Interviewer: What chemical problem does this site pose? The target is an aggregation promoting factor-like surface protein from Lactobacillaceae, and the binder is a nanobody.

Target sequence: MNYTPKTTTTSSYSSTATGSEASAKAWIASKESGGSYSARNGQYVGKYQLSSSYLNGDYSAANQERVADNYVKSRYGSWSAAKSFWQANGWY

Starting nanobody: QVQLVESGGGLVQPGGRLRLSCAASGFDFSIAVMQWYRQSPGTERELVAAINEGGDKTDYGDSVKGRFTISRDNAKTTVYLEMNSLKPEDTATYYCSAIWYGKTYWGRGTQVTVSS

The predicted pose of the binder on its target:
Amino acid sequence: MNYTPKTTTTSSYSSTATGSEASAKAWIASKESGGSYSARNGQYVGKYQLSSSYLNGDYSAANQERVADNYVKSRYGSWSAAKSFWQANGWY
Amino acid sequence: QVQLVESGGGLVQPGGRLRLSCAASGFDFSIAVMQWYRQSPGTERELVAAINEGGDKTDYGDSVKGRFTISRDNAKTTVYLEMNSLKPEDTATYYCSAIWYGKTYWGRGTQVTVSS
């Protein structure tokens, strides 16, 4: 295969989670998938085990991160709150 | 404004059934976690049941597992609690709640009284 110079194609998405929020996000990812973007469980896909309908056909790691951050913000307001809910209920 | 209006409470004999409804408006019901809590005088509110937006993930308080069923109808923006095999200890005010955009919203409650 010919060498192709690396195009500066950077993921356009950077998670807003830092500090304790990043820790809570990682905790949930570990519980849901072990951190794997390729995990499958029925309609739930990827690192954060979101419904495939939320991913809208884009299963890329960048989209999984974007959709997970938006999902948690829109439901719980924060990853820490999502973790607390998960600890009480076994899902988020 | 967010509104949660419970109905279906009443007086029922032990072993009886009731179905509670909670009509919701003023938020995007399709992405909200919906819950039922209950509270007896002199106690803290306790979780009775929770349901995710799709209806496929639920949780129940230990004392109601196997007797109560939470469900939702997203087209009607309504959450339900079917209560079977009711016991005197189920007597409480039952509250509908919604988790949405980092806040928890509460209805005014409906009274359930289980008494012979």
């Amino acid at each position: 295969m010919n060498y192709t110079p690396k195009t500066t194609t950077t993921s356009s998405y950077s998670s807003t989670a830092t500090g304790s929020e990043a820790s809570a996000k990682a905790w949930i990812a570990s519980k849901e998938s072990g951190g794997s973007y390729s995990a499958r469980n029925g309609q739930y896909v990827g690192k954060y085990q979101l419904s495939s309908s939320y991913l809208n056909g884009d299963y890329s790691a960048a989209n999984q991160e974007r959709v997970a951050d938006n999902y948690v913000k829109s439901r719980y307001g924060s990853w820490s709150a999502a973790k607390s809910f998960w600890q009480a209920n076994g899902w988020y | 404004q967010v509104q949660l209006v419970e109905s279906g409470g009443g007086l029922v004999q032990p072993g009886g059934r009731l179905r509670l409804s909670c009509a919701a408006s003023g938020f995007d019901f399709s992405i909200a976690v919906m819950q039922w809590y209950r509270q007896s005088p002199g106690t803290e509110r306790e979780l009775v049941a929770a349901i995710n937006e799709g209806g496929d993930k639920t949780d129940y308080g230990d004392s109601v597992k196997g007797r109560f069923t939470i469900s939702r109808d997203n087209a009607k923006t309504t959450v339900y609690l079917e209560m079977n095999s009711l016991k005197p200890e189920d007597t409480a005010t039952y509250y509908c709640s919604a988790i949405w955009y980092g806040k928890t919203y509460w209805g005014r409650g409906t009274q359930v009284t289980v008494s012979s």

Designer: The site mixes aromatic rings with polar groups and a positive charge, so a binder has to cover greasy surface while satisfying hydrogen-bonding partners. The target presents Tyr44 and Trp91 on loops, and Tyr54, Arg75 and Phe85 on helices. Numbering is sequential along each chain, with no antibody scheme. All structures and binding effects here are computed, not measured, and may be mistaken.

Interviewer: How does the nanobody substitution T58I, in CDR2, fare?

Designer: Predicted binding is essentially unchanged. Thr58 hydrogen-bonds to the target's Trp91 through its backbone, while Ile58 only grazes that residue. Neither the threonine hydroxyl nor that bond seems to matter much. The starting design remains the baseline against which each mutant is compared.

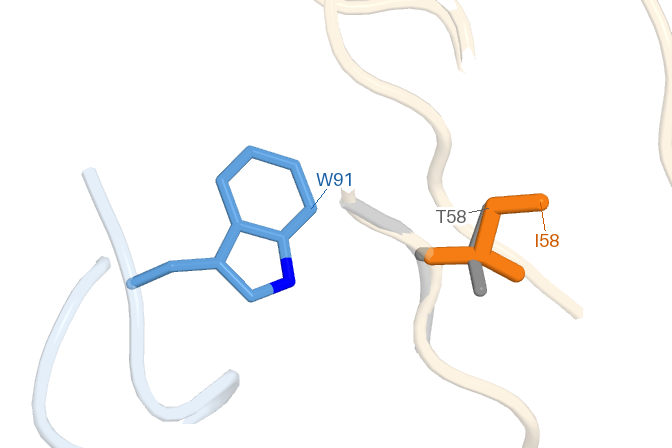
T58I beside the target's Trp91, with the old side chain gray, the new one orange and target residues blue. Here and below, any dashes link polar atoms that lie close in one sampled model; the discussion ignores those that don't recur across predictions.

Interviewer: What about E53K, in the same loop?

Designer: It comes out far behind in the prediction. The binder's Glu53 forms a salt bridge with the target's Arg75, and it both hydrogen-bonds to and rests against the target's Tyr54. With lysine, the model finds no reliable binding arrangement. Putting a positive charge beside an arginine probably turns attraction into repulsion.

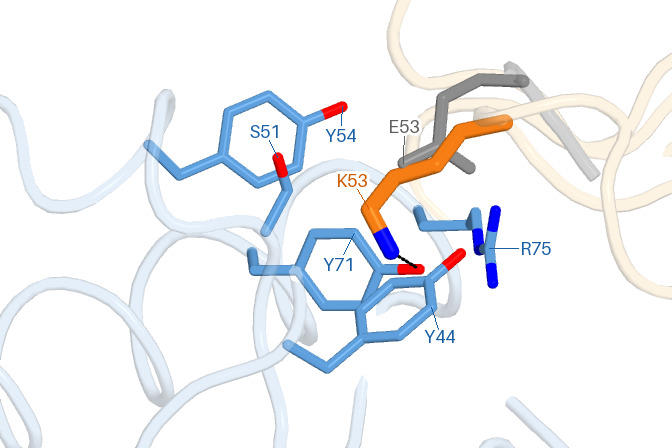
E53K with the target's Tyr54, Tyr71 and Arg75.

Interviewer: And V33Y, in CDR1?

Designer: That is expected to reduce affinity sharply. Val33 nestles against the target's Arg75, Phe85 and Trp91, and the tyrosine mutant cannot be placed on the target with confidence. I infer that a space suited to a compact valine has no room for a phenol ring.

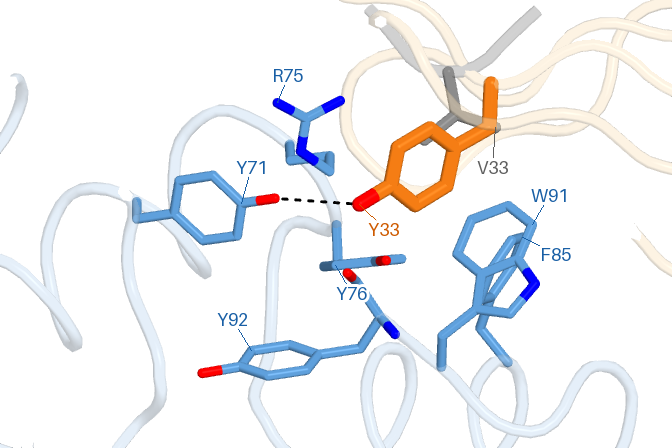
V33Y among the target's Arg75, Phe85 and Trp91.

Interviewer: What happens with W100F, in CDR3?

Designer: The two are about level by the score, so tryptophan stays. Either ring just brushes the target's Ser74 and Arg75. An aromatic residue in a binding loop may look important, but this one seems to offer the target little surface.

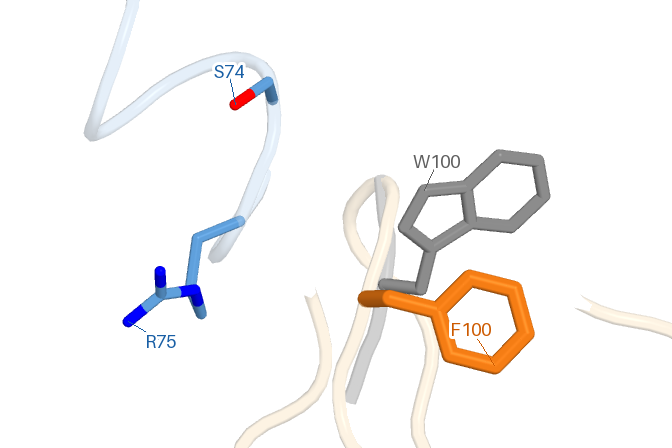
W100F near the target's Ser74 and Arg75.

Interviewer: How does E53S compare?

Designer: It is greatly inferior by the score, and its placement is uncertain. Serine can hydrogen-bond, but it is neutral and short, so it cannot reproduce the glutamate's salt bridge to the target's Arg75 and may not reach Tyr54. Since serine brings no repulsion, losing the acid appears costly in itself.

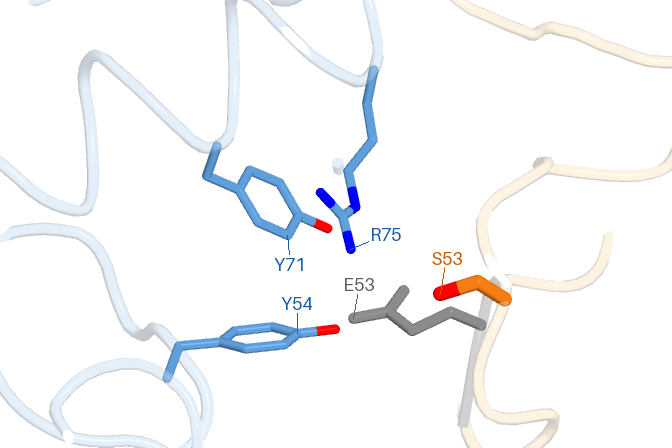
E53S with the target's Tyr54, Tyr71 and Arg75.

Interviewer: What does A50I do, at the start of CDR2?

Designer: Predicted binding is severely reduced. Ala50 makes only glancing contact with the target's Asn89 and Trp91, and the isoleucine mutant yields no dependable complex. Isoleucine branches at its beta carbon, so it may crowd its surroundings close to the backbone, though there are no new contacts to confirm that.

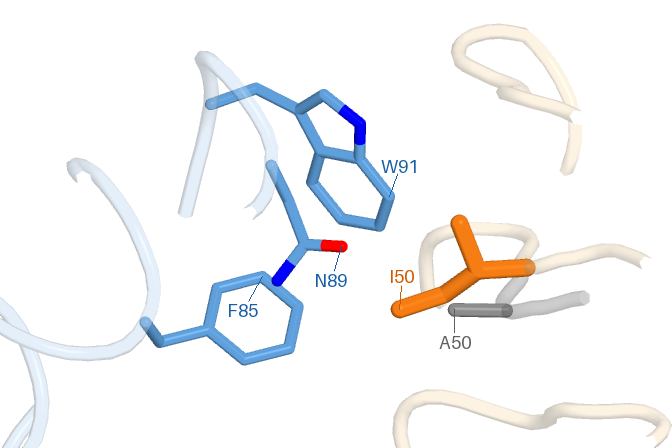
A50I facing the target's Phe85, Asn89 and Trp91.

Interviewer: And its neighbour, with I51T?

Designer: That mutant comes out ahead in the prediction and becomes the baseline. Both isoleucine and threonine merely skim the target's Trp91, so the contacts do not explain the gain. This position usually points into a nanobody's own body, and a smaller side chain might let CDR2 settle differently.

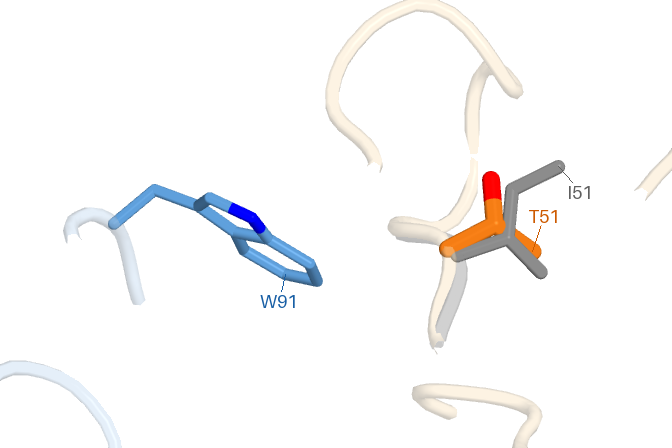
I51T near the target's Trp91.

Interviewer: What is the result of E53R?

Designer: A large loss of affinity is expected, and no convincing complex emerges. Arginine is long and a good hydrogen-bond donor, but it replaces the acid that pairs with the target's Arg75 with a like charge. That fits the lysine and serine results: the position seems to need negative charge.

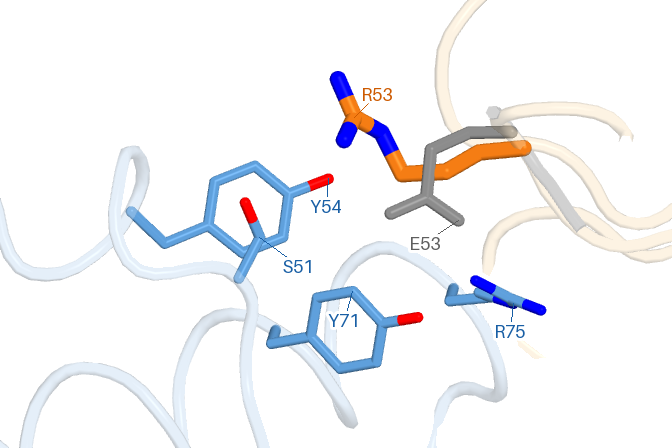
E53R with the target's Tyr54, Tyr71 and Arg75.

Interviewer: How about T51Y?

Designer: By the score it is far inferior to the baseline. Thr51 hardly meets the target's Trp91, so there is little direct contact to lose, yet the tyrosine mutant has no trustworthy binding position. A bulky ring may distort the loop, which would agree with threonine being favored over isoleucine.

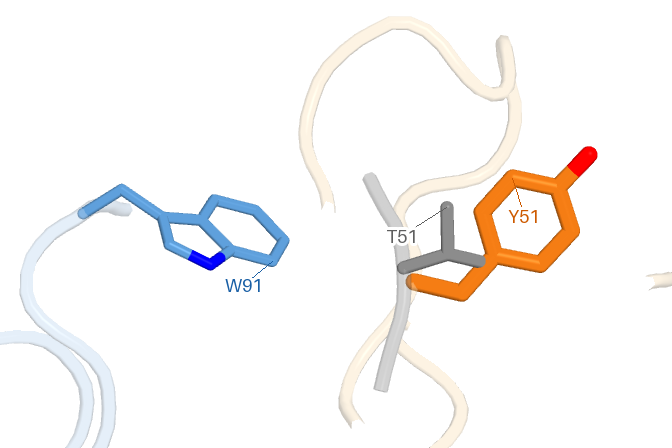
T51Y near the target's Trp91.

Interviewer: What follows from N52D, also in CDR2?

Designer: It falls well behind in the prediction. Asn52 hydrogen-bonds to the target's Tyr44 and lies against Trp91, whereas the aspartate mutant cannot be docked reliably. The shapes are nearly identical, but aspartate loses the amide's hydrogen-bond donor and adds a charge that is costly to bury. It could also repel the binder's own Glu53 and Asp56.

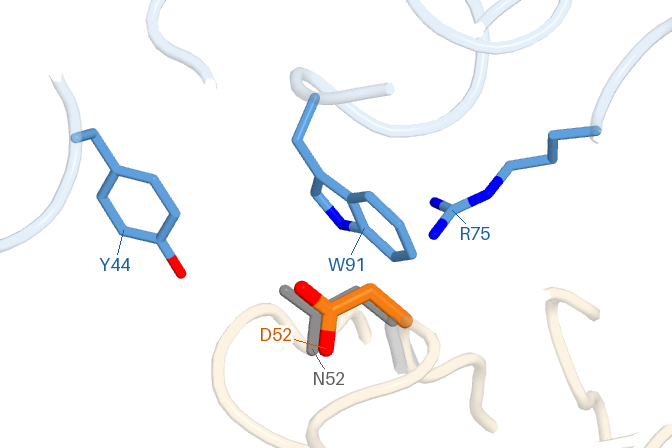
N52D with the target's Tyr44, Arg75 and Trp91.

Interviewer: And I31L, in CDR1?

Designer: Predicted binding is reduced, though more moderately. In the baseline, Ile31 packs against the target's Ser74 and makes a backbone hydrogen bond to Arg75. Leu31 retains only a faint contact with Arg75, and the binder's Glu53 also loses its packing on the target's Tyr54. Moving a branch point apparently shifts the backbone enough to affect another loop.

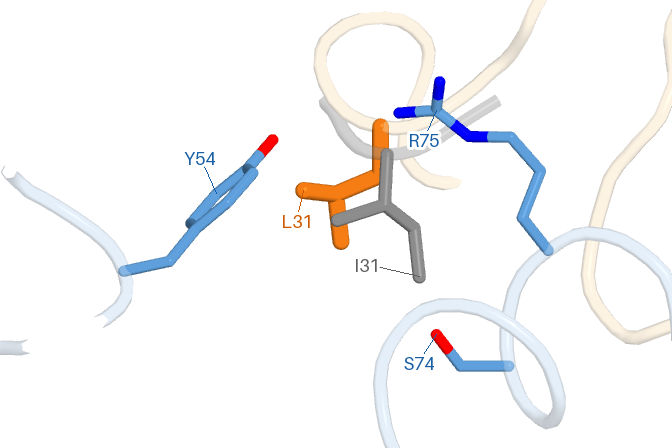
I31L with the target's Tyr54, Ser74 and Arg75.

Interviewer: Where does N52H land?

Designer: It is expected to reduce affinity greatly, and the model cannot settle on a complex. Histidine can donate and accept hydrogen bonds, but its ring is larger and stiffer than an amide. Together with the aspartate result, this suggests that the spot by the target's Tyr44 and Trp91 needs both asparagine's size and its neutral polarity.

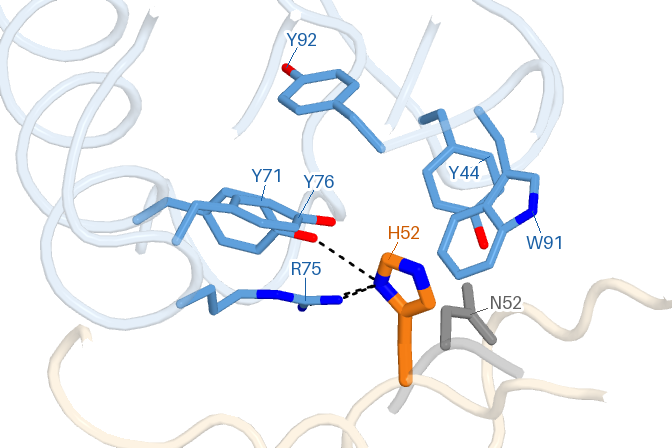
N52H with the target's Tyr44, Arg75 and Trp91.

Interviewer: What about K57W, further along CDR2?

Designer: The prediction puts it far behind. Lys57 lies against the target's Tyr44 and Trp91, while the tryptophan mutant has no credible docked structure. Lysine's flexible hydrocarbon stem can drape over rings and leave its charged tip in water, which a broad, rigid indole probably cannot imitate.

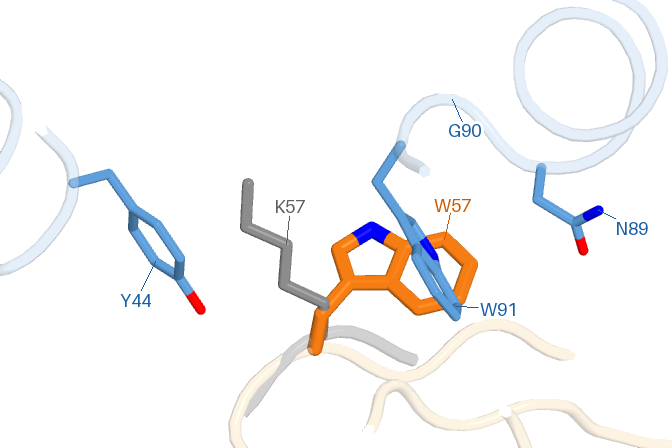
K57W, with the mutant laid onto the earlier design's pose, beside the target's Tyr44, Asn89 and Trp91.

Interviewer: How does A50L fare?

Designer: It is superior by the score and is carried forward with Thr51. Where alanine scarcely reached the target's Asn89 and Trp91, Leu50 packs against both and against Phe85, plausibly filling a hydrophobic gap. Leucine branches further from the backbone than isoleucine, which may explain their opposite outcomes. However, A50I had Ile51 beside it, so shape is not the only difference.

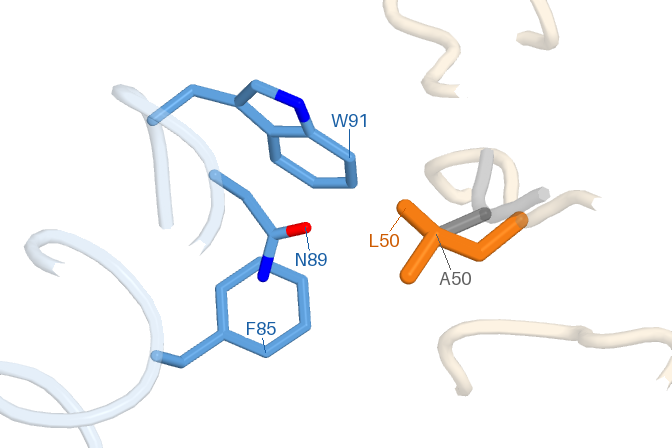
A50L facing the target's Phe85, Asn89 and Trp91.

Interviewer: And T51I, restoring the original residue on this baseline?

Designer: Predicted binding drops steeply, so threonine stays. Its slight contact with the target's Trp91 again explains little, and the isoleucine mutant gives no reliable complex. The starting design accommodates Ile51 next to Ala50, so Leu50 seems to depend on having the smaller neighbour. A substitution's effect can hinge on the residues around it.

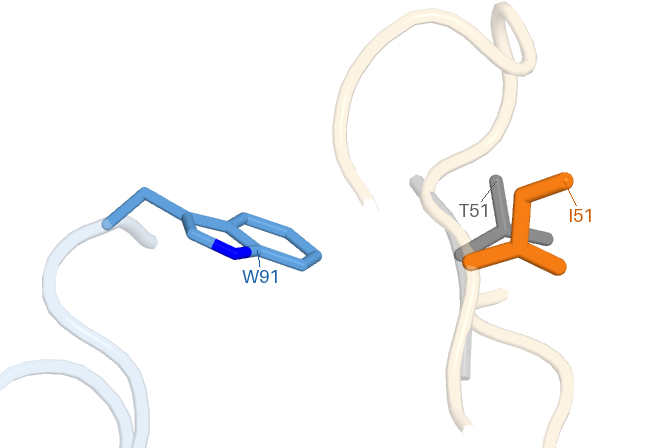
T51I near the target's Trp91.

Interviewer: What does I99S do, in CDR3?

Designer: That mutant is markedly inferior by the score. Ile99 presses against the target's Phe85, and with serine the binding arrangement becomes uncertain. A small hydroxyl side chain likely leaves that ring poorly covered and puts a polar group in greasy surroundings.

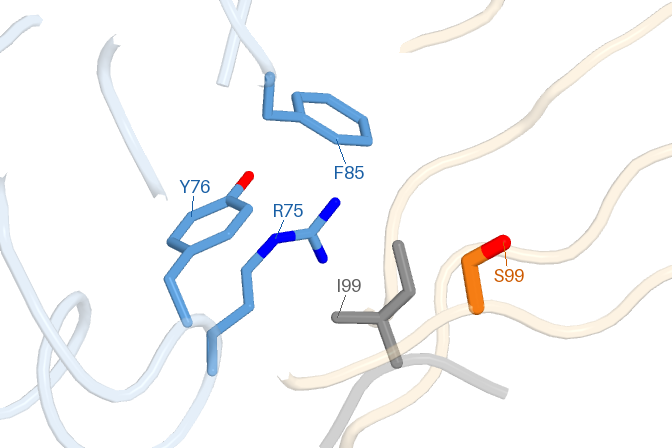
I99S with the target's Arg75, Tyr76 and Phe85.

Interviewer: How does E53D compare?

Designer: Predicted binding is about the same, and the baseline keeps glutamate. Asp53 preserves the salt bridge to the target's Arg75, along with the hydrogen bond and packing to Tyr54. Set beside lysine, arginine and serine, this suggests that the carboxylate matters much more than one carbon of length.

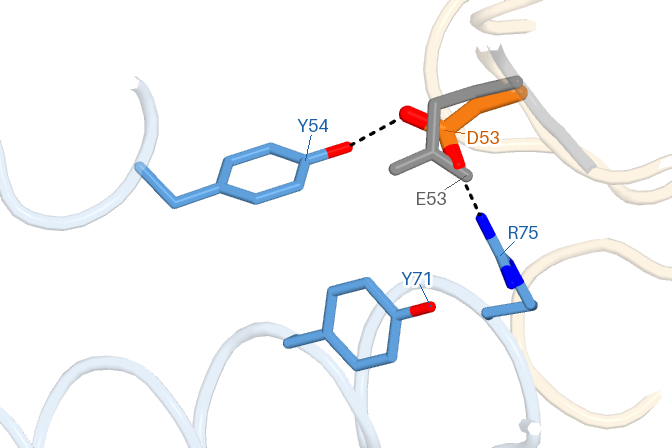
E53D with the target's Tyr54, Tyr71 and Arg75.

Interviewer: And G54F, in CDR2?

Designer: It is expected to enhance affinity, and it joins the baseline. The binder's Gly54 has no consistent contact with the target, whereas Phe54 packs against the target's Gln43, Tyr44, Ser51 and Tyr54. The ring probably helps by covering unused surface. Unlike the aromatic substitutions at binder positions 33 and 57, it displaces no side chain already engaged with the target.

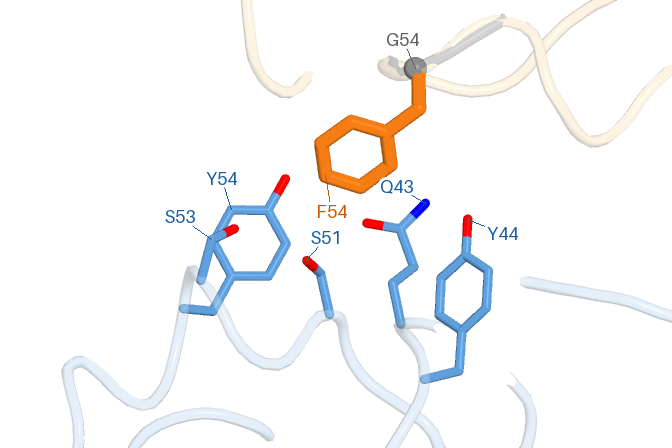
G54F with the target's Gln43, Tyr44, Ser51 and Tyr54.

Interviewer: Which design is best overall?

Designer: The one combining A50L, I51T and G54F. It comes out far ahead of the start in the prediction, and its interface is modelled with confidence.

Final nanobody: QVQLVESGGGLVQPGGRLRLSCAASGFDFSIAVMQWYRQSPGTERELVALTNEFGDKTDYGDSVKGRFTISRDNAKTTVYLEMNSLKPEDTATYYCSAIWYGKTYWGRGTQVTVSS

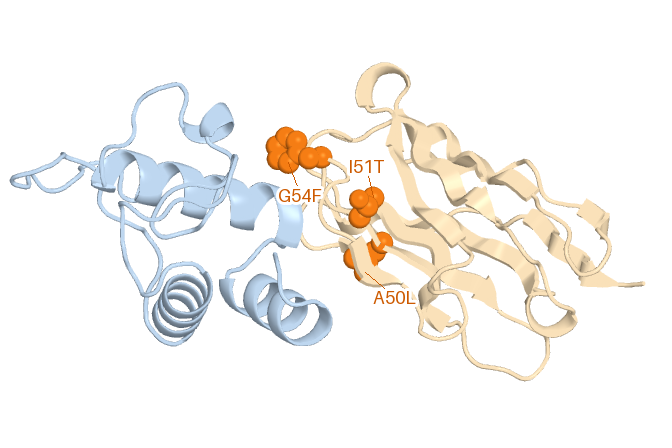
The whole final complex, with the target pale blue, the binder pale orange and the side chains that differ from the start as orange spheres.

Interviewer: So what does this target want from a binder?

Designer: The predictions favor an acid at binder position 53, either glutamate or aspartate, to engage the target's Arg75 and Tyr54. They favor asparagine at 52, bonded to the target's Tyr44, and lysine at 57, lying against Tyr44 and Trp91. Around the target's Phe85 they favor fitted aliphatic side chains: Val33, Ile99 and Leu50, the last accompanied by the small Thr51. The binder's Phe54 extends the packing toward the target's Gln43 and Ser51.

The modelled interface also includes backbone hydrogen bonds to the target's Arg75 from the binder's Ile31, Tyr101 and Gly102. The binder's Asp56 and Asp59 bond to the target's Tyr44 and Trp91 respectively, although neither is tested by substitution. Binder positions 58 and 100 tolerate the one change tried at each.

The predictions argue against lysine, arginine or serine at binder position 53, aspartate or histidine at 52, serine at 99, leucine at 31, and isoleucine at 50 or 51 in the combinations tried. They also disfavor large rings at 33, 51 and 57. Added bulk is favored where it reaches uncovered target surface and leaves the existing polar contacts intact.